An arginine on a helix of Bradyrhizobium holo-ACP synthase stands out at this site, because it meets both an acidic and a basic side chain of the starting nanobody. The rest of the site is mostly helix and strand. Every verdict on binding here comes from computed scores of computed structures, and none from experiment.

Target sequence: MKRRGIRYLERLFTANEIDAGTNRRDAAGFFARRFAAKEACAKALGTGITGRVGWHDIDISTDGLGAPKIALSGGALRRARRLAPKDSKISAHVSFTTARGICLAIVVVEATAVSIERIS

Starting nanobody: QVQLQESGGGLVQAGGSLRLSCAASGNTSRISITGWYRQAPGKERELVASIYSDGRTYYADSVKGRFTISRDNAKNTVYLQMNSLKPEDTAVYYCAAAEVVGPNYRPLRPRDWDYWGQGTQVTVSS

This is the structural model for those sequences.
């Protein structure tokens, strides 16, 4: 990330993501992966980032073992529920892969009776 | 749709105690986190405490050791027990709730919360 101050980061990333990424050795790579994952998630939901599905509706974190995790809230979650059968369980999963300077993020959003497949 | 109703506010002497209640109604089974905000005149809303459906809690430094957040799932109600109250605790207290799918999300900005109550006034006199 270029040095543009906290206001730029706050447009794109949740407070949790900013806290986890600030002062890291490879901060730019850290935020680039999360940006890619948010875009992949929005595409899997069929909307892209819009007024209905915003940057802050999607949160990328790690668990205690370092595995990437994704949380949906607000407009992103409402969109996922509109795509899924009534009363189904929504879950989401994220994975990163890096090869030759390229970062690929894959996001899968699932419902118990229906799976939503992301294309990246 | 979720509706939140705060109660338990009022006037209390410094050093006293109050218990605020936030009763939730509607489709409440999906609420993942409930929190209390407060707003003093001329100041921004600040997060005071929050509780996840799994029981994890958060407290602002200014209230740690004095305030306790708790949940009664049978009543769909979240409580804020406020002890050792100070005049600087005077504010309108708001209940907020959000639905989240996935782990480790902690909403911190007021706009990150899906539902808000109307607020209850707490006044602590010297």
């Amino acid at each position: 990330m270029k040095r543009r101050g906290i206001r730029y980061l706050e447009r794109l990333f949740t407070a949790n993501e900013i806290d986890a990424g600030t002062n890291r050795r490879d901060a730019a790579g850290f935020f680039a992966r999360r940006f890619a994952a948010k875009e992949a998630c929005a595409k899997a939901l069929g909307t892209g980032i819009t007024g209905r599905v915003g940057w802050h509706d999607i949160d990328i974190s790690t668990d205690g073992l370092g595995a990437p995790k994704i949380a949906l809230s607000g407009g992103a979650l409402r969109r996922a529920r509109r795509l899924a059968p009534k009363d189904s369980k929504i879950s989401a999963h994220v994975s990163f892969t890096t090869a030759r300077g390229i970062c690929l993020a894959i996001v899968v959003v699932e419902a118990t009776a229906v799976s939503i497949e992301r294309i990246s | 749709q979720v509706q939140l109703q705060e109660s338990g506010g009022g006037l209390v002497q410094a050093g006293g105690s109050l218990r605020l209640s936030c009763a939730a109604s509607g489709n409440t089974s999906r609420i993942s986190i409930t929190g209390w905000y407060r707003q003093a005149p001329g100041k921004e809303r600040e997060l005071v405490a929050s509780i996840y459906s799994d029981g994890r809690t958060y407290y602002a430094d200014s209230v740690k050791g004095r305030f306790t957040i708790s949940r009664d799932n049978a009543k769909n109600t979240v409580y804020l027990q406020m002890n050792s109250l100070k005049p600087e605790d005077t504010a309108v207290y708001y209940c907020a709730a959000a639905e989240v799918v996935g782990p480790n999300y902690r909403p911190l900005r007021p706009r990150d919360w899906d539902y808000w109550g109307q607020g209850t006034q707490v006044t602590v006199s010297s």

Numbering is sequential along each chain, with no antibody scheme applied. Each step makes a substitution in the working design, the best one so far.

The first step is P103L, in CDR3, where the proline rests against target K69. The substitution is predicted to diminish binding, and the variant has no reliable pose. Proline restricts the backbone, so it may hold a loop shape that leucine cannot. P103 stays.

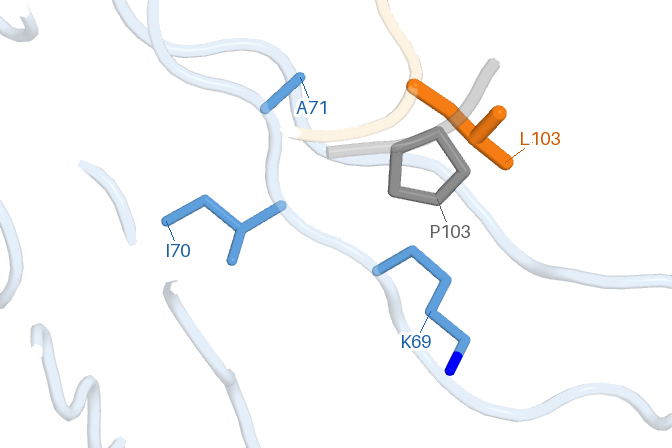
P103L beside target K69, I70 and A71, with the old side chain in gray, the new in orange and target residues in blue. Only one of the repeated predictions is pictured each time, with dashes for its possible hydrogen bonds; the text counts only contacts that most of the models share.

R109T shortens a CDR3 arginine that lies against target H56 and hydrogen-bonds to it. The variant is inferior by the score and is dropped. Its placement is uncertain, but threonine probably lacks the reach to keep that contact.

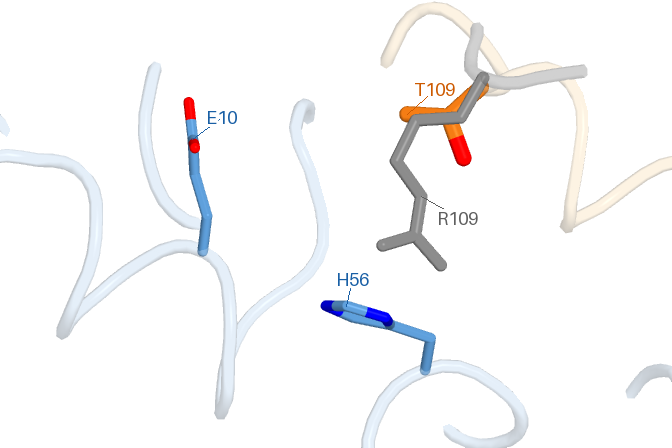
R109T laid onto the earlier design's pose, near target E10 and H56.

Next comes V101T. This CDR3 valine nestles against target L77 and I90, while its backbone hydrogen-bonds to that of target L72. The modelled interaction gets much weaker, so valine remains. No convincing complex emerges. Since threonine is nearly the same shape, the likely cost is a hydroxyl placed against a hydrophobic patch.

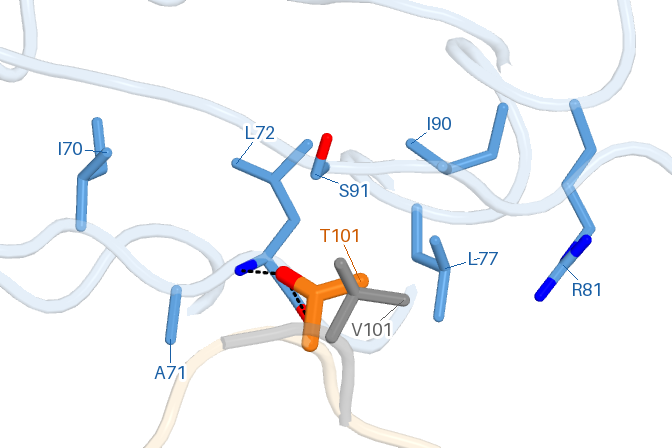
V101T among target L72, L77, R81 and I90.

In CDR1, R30W replaces an arginine that touches target R81 despite their shared positive charge. This is expected to reduce affinity and is not kept. The variant cannot be placed with confidence, so contacts offer no explanation; perhaps the bulky ring costs more than relieving the repulsion saves.

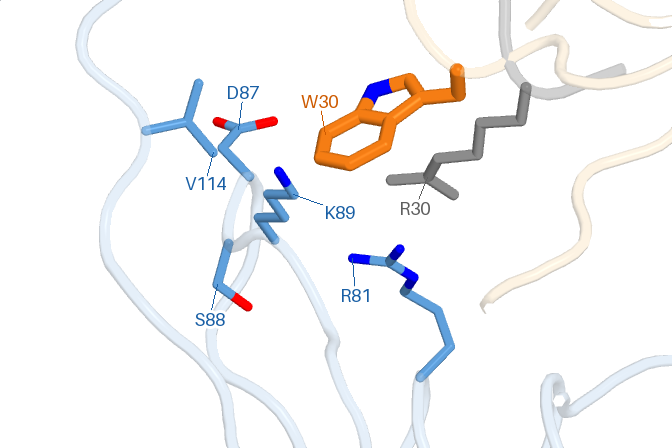
R30W with target R81, D87, S88 and K89.

G102S adds a small side chain to a CDR3 glycine that only grazes target I70 and A71. By the score the result is far inferior, and glycine is retained. There is no dependable pose to inspect. The loop may pass too close to the target strand to fit a side chain, or need backbone angles that favor glycine.

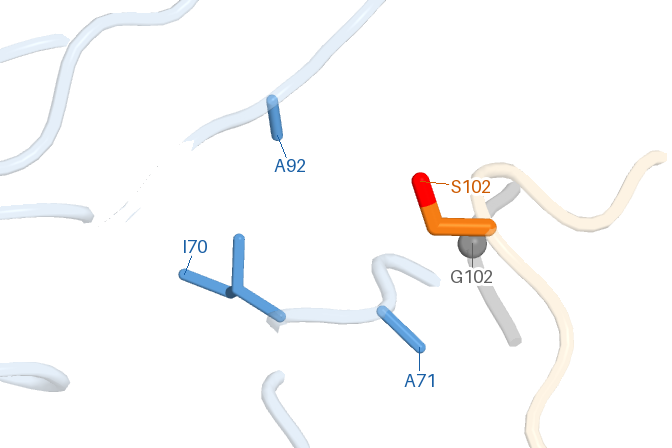
G102S next to target I70, A71 and A92.

L108Q alters a CDR3 leucine in marginal contact with target A15. It is predicted to boost binding and enters the working design. The glutamine settles against A15, and binder Y105 gains contact with target T14. A polar side chain plausibly suits this helix, which also carries N16 and D19.

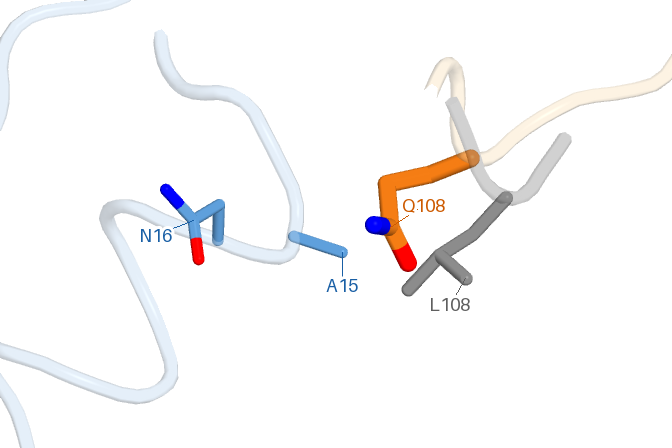
L108Q beside target A15 and N16.

Y105H puts a smaller ring in place of that CDR3 tyrosine, which now leans on target T14 and D59. The modelled interaction gets weaker, so tyrosine stays. Histidine touches target D59 and A71 and hydrogen-bonds to S73, but loses T14. The new bond apparently does not make up for the larger ring.

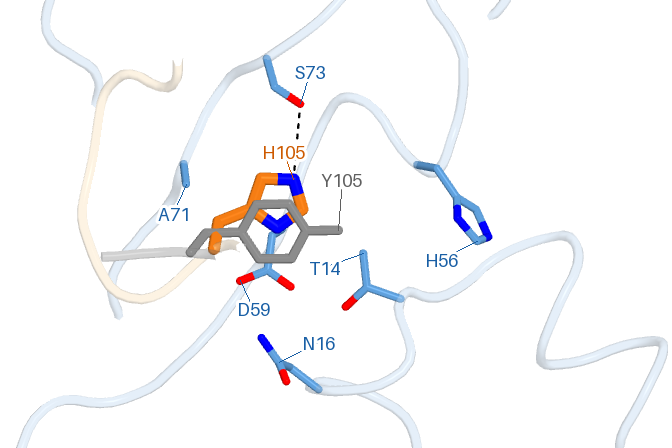
Y105H with target T14, D59, A71 and S73.

A98L enlarges a CDR3 alanine that has no consistent contact with the target. This variant is superior by the score and becomes the working design. The leucine only brushes target S73, but binder Y105 gains a hydrogen bond to the backbone of target H56. The benefit may be indirect, with the added bulk adjusting how the loop sits.

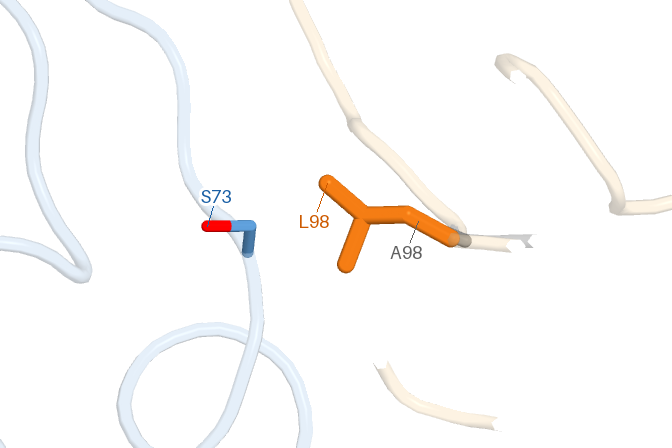
A98L near target S73.

G102F places an aromatic ring on the binder glycine that skims target I70 and A71. Affinity is expected to be sharply reduced, and the substitution is discarded. No trustworthy pose is found. With serine and phenylalanine both faring so poorly, the position seems to call for no side chain.

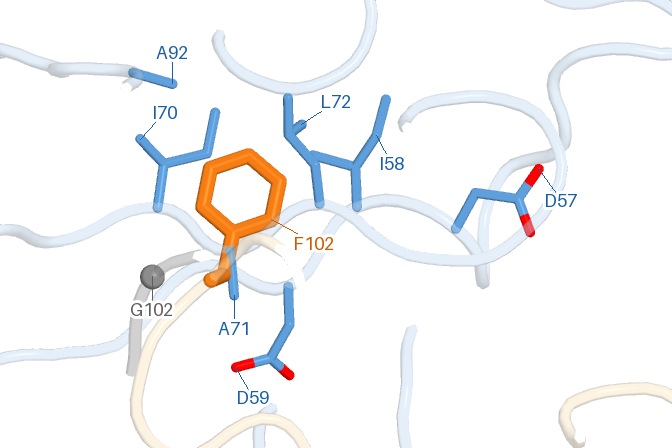
G102F laid onto the earlier design's pose, among target D59, I70, A71 and L72.

V101W brings a much larger hydrophobic group to the binder valine seated on target L77 and I90. It is predicted to diminish binding, leaving valine in place. Yet tryptophan keeps the backbone bond to target L72, touches L72, L77, I90, S91 and A92, and hydrogen-bonds to the I90 backbone. These contacts do not explain the loss, though fitting the ring might strain the loop.

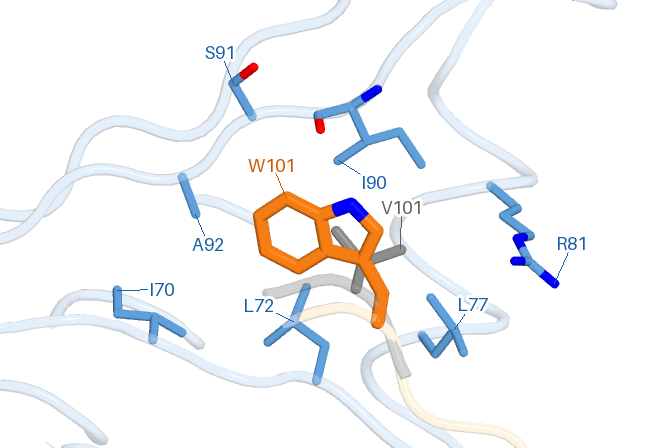
V101W with target L72, L77, I90, S91 and A92.

Y105L removes the binder tyrosine, which at this point lies against target D59, A71 and S73 and hydrogen-bonds to S73 and the H56 backbone. The modelled interaction gets far weaker, and the working design is unchanged. The leucine variant finds no well-defined pose. Histidine cost less, albeit in an earlier background, which suggests that a flat ring able to hydrogen-bond matters here.

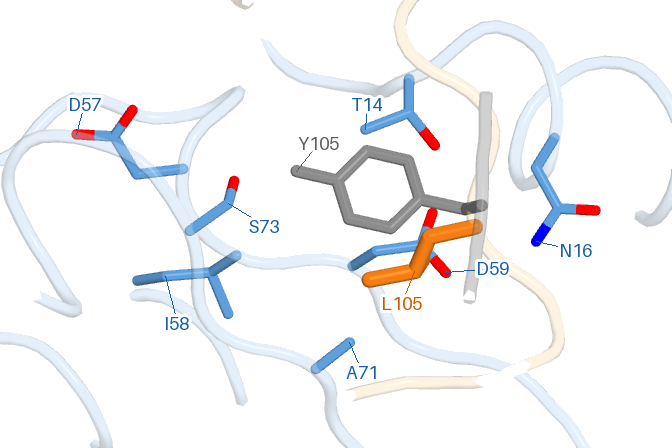
Y105L laid onto the earlier design's pose, near target T14, D59, A71 and S73.

E99H changes a CDR3 glutamate that rests on target L77 and forms a salt bridge with R81. The variant is greatly inferior by the score and is set aside. Histidine makes only glancing contact with target L72, S73, G74 and L77, although binder Y105 picks up target N16. Losing the charge pair and the firmer packing is the likely cause.

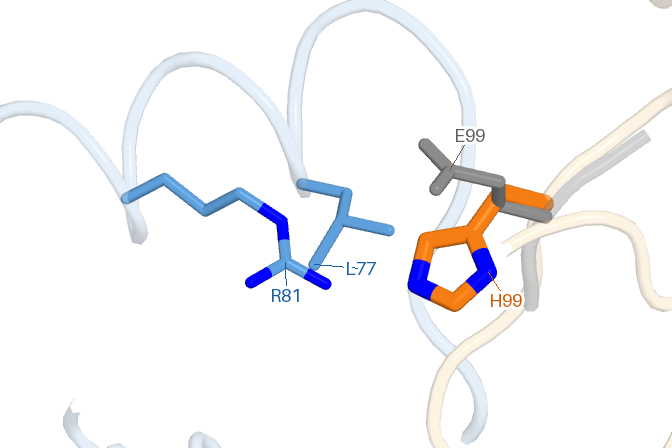
E99H beside target L77 and R81.

Q108R revisits the binder glutamine lying against target A15. The substitution is expected to enhance affinity and is carried forward. Arginine keeps the A15 contact, hydrogen-bonds to target N16 and forms a salt bridge with D19. Elsewhere, binder V100 meets target S73 and the backbone of binder R106 bonds to N16, while binder Y105 loses its bond to target H56. Length and positive charge probably let arginine use this helix more fully than leucine or glutamine can.

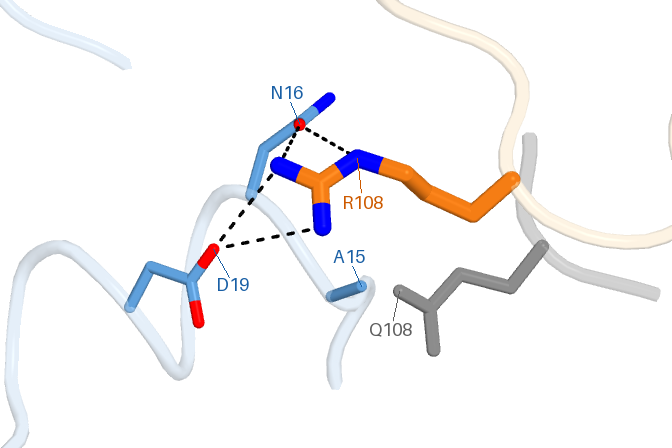
Q108R with target A15, N16 and D19.

E99M swaps the binder glutamate that contacts target L77 and pairs with R81 for a flexible, neutral side chain. It is predicted to diminish binding severely, so glutamate stays. No credible pose results. Methionine could in principle still pack against L77, so this step and E99H together point to the negative charge as the important feature.

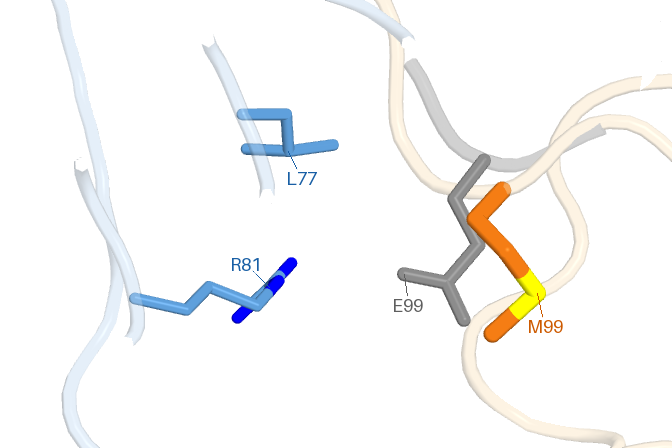
E99M laid onto the earlier design's pose, by target L77 and R81.

V101F sets a phenyl ring where the binder valine meets target L77 and I90. The modelled interaction becomes much weaker, and valine is kept. Phenylalanine preserves the backbone bond to target L72 and touches L72, I90 and S91, but loses L77, while binder V100 loses target S73. Taken with threonine and tryptophan, this suggests a patch best filled by something both compact and nonpolar.

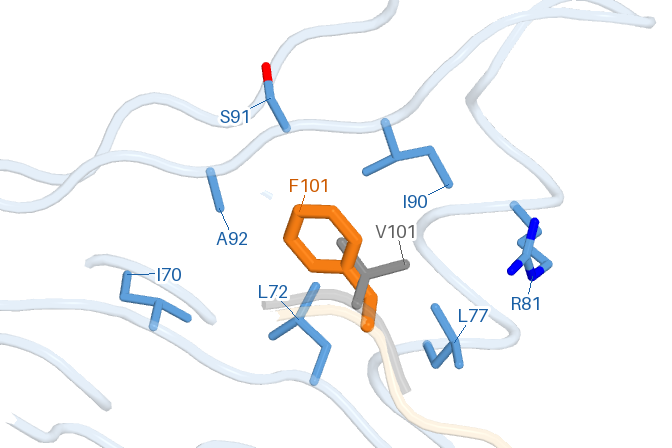
V101F among target L72, L77, I90 and S91.

The best design overall carries A98L and L108R, the latter reached by way of glutamine. It is far superior to the start by the score, and its interface is predicted with moderate confidence.

Final nanobody: QVQLQESGGGLVQAGGSLRLSCAASGNTSRISITGWYRQAPGKERELVASIYSDGRTYYADSVKGRFTISRDNAKNTVYLQMNSLKPEDTAVYYCAALEVVGPNYRPRRPRDWDYWGQGTQVTVSS

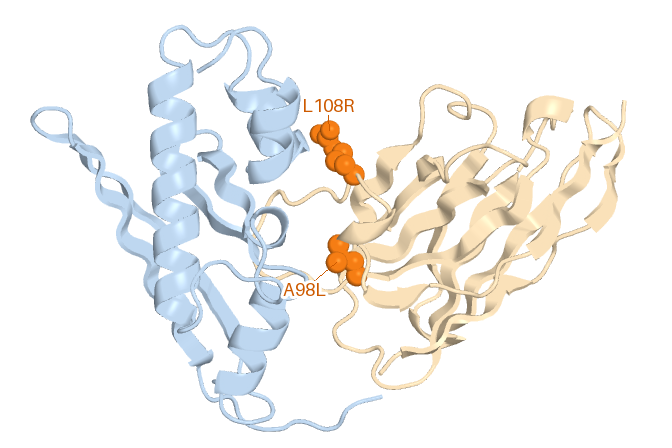
The whole final complex, with the target in pale blue, the binder in pale orange and the side chains changed by A98L and L108R as orange spheres.

For this target, the predictions favor an interface carried by CDR3. At its center they want a carboxylate at binder position 99 facing target R81, a compact hydrophobic valine at 101 against target L77 and I90 with its backbone bonded to L72, and glycine and proline at 102 and 103. Farther along the binder, they prefer tyrosine at 105 over target D59, arginine at 108 for target N16 and D19, and arginine at 109 for target H56. Leucine at 98 seems to help indirectly. The final model also pairs binder N104 with target S61 and binder D114 with target R78, though no step tests either.

The predictions argue against neutralizing binder position 99, adding polarity or aromatic bulk at 101, giving 102 a side chain, or shrinking 105 or 109. They also disfavor leucine at 103, and tryptophan at 30 even though the arginine there sits beside a like charge.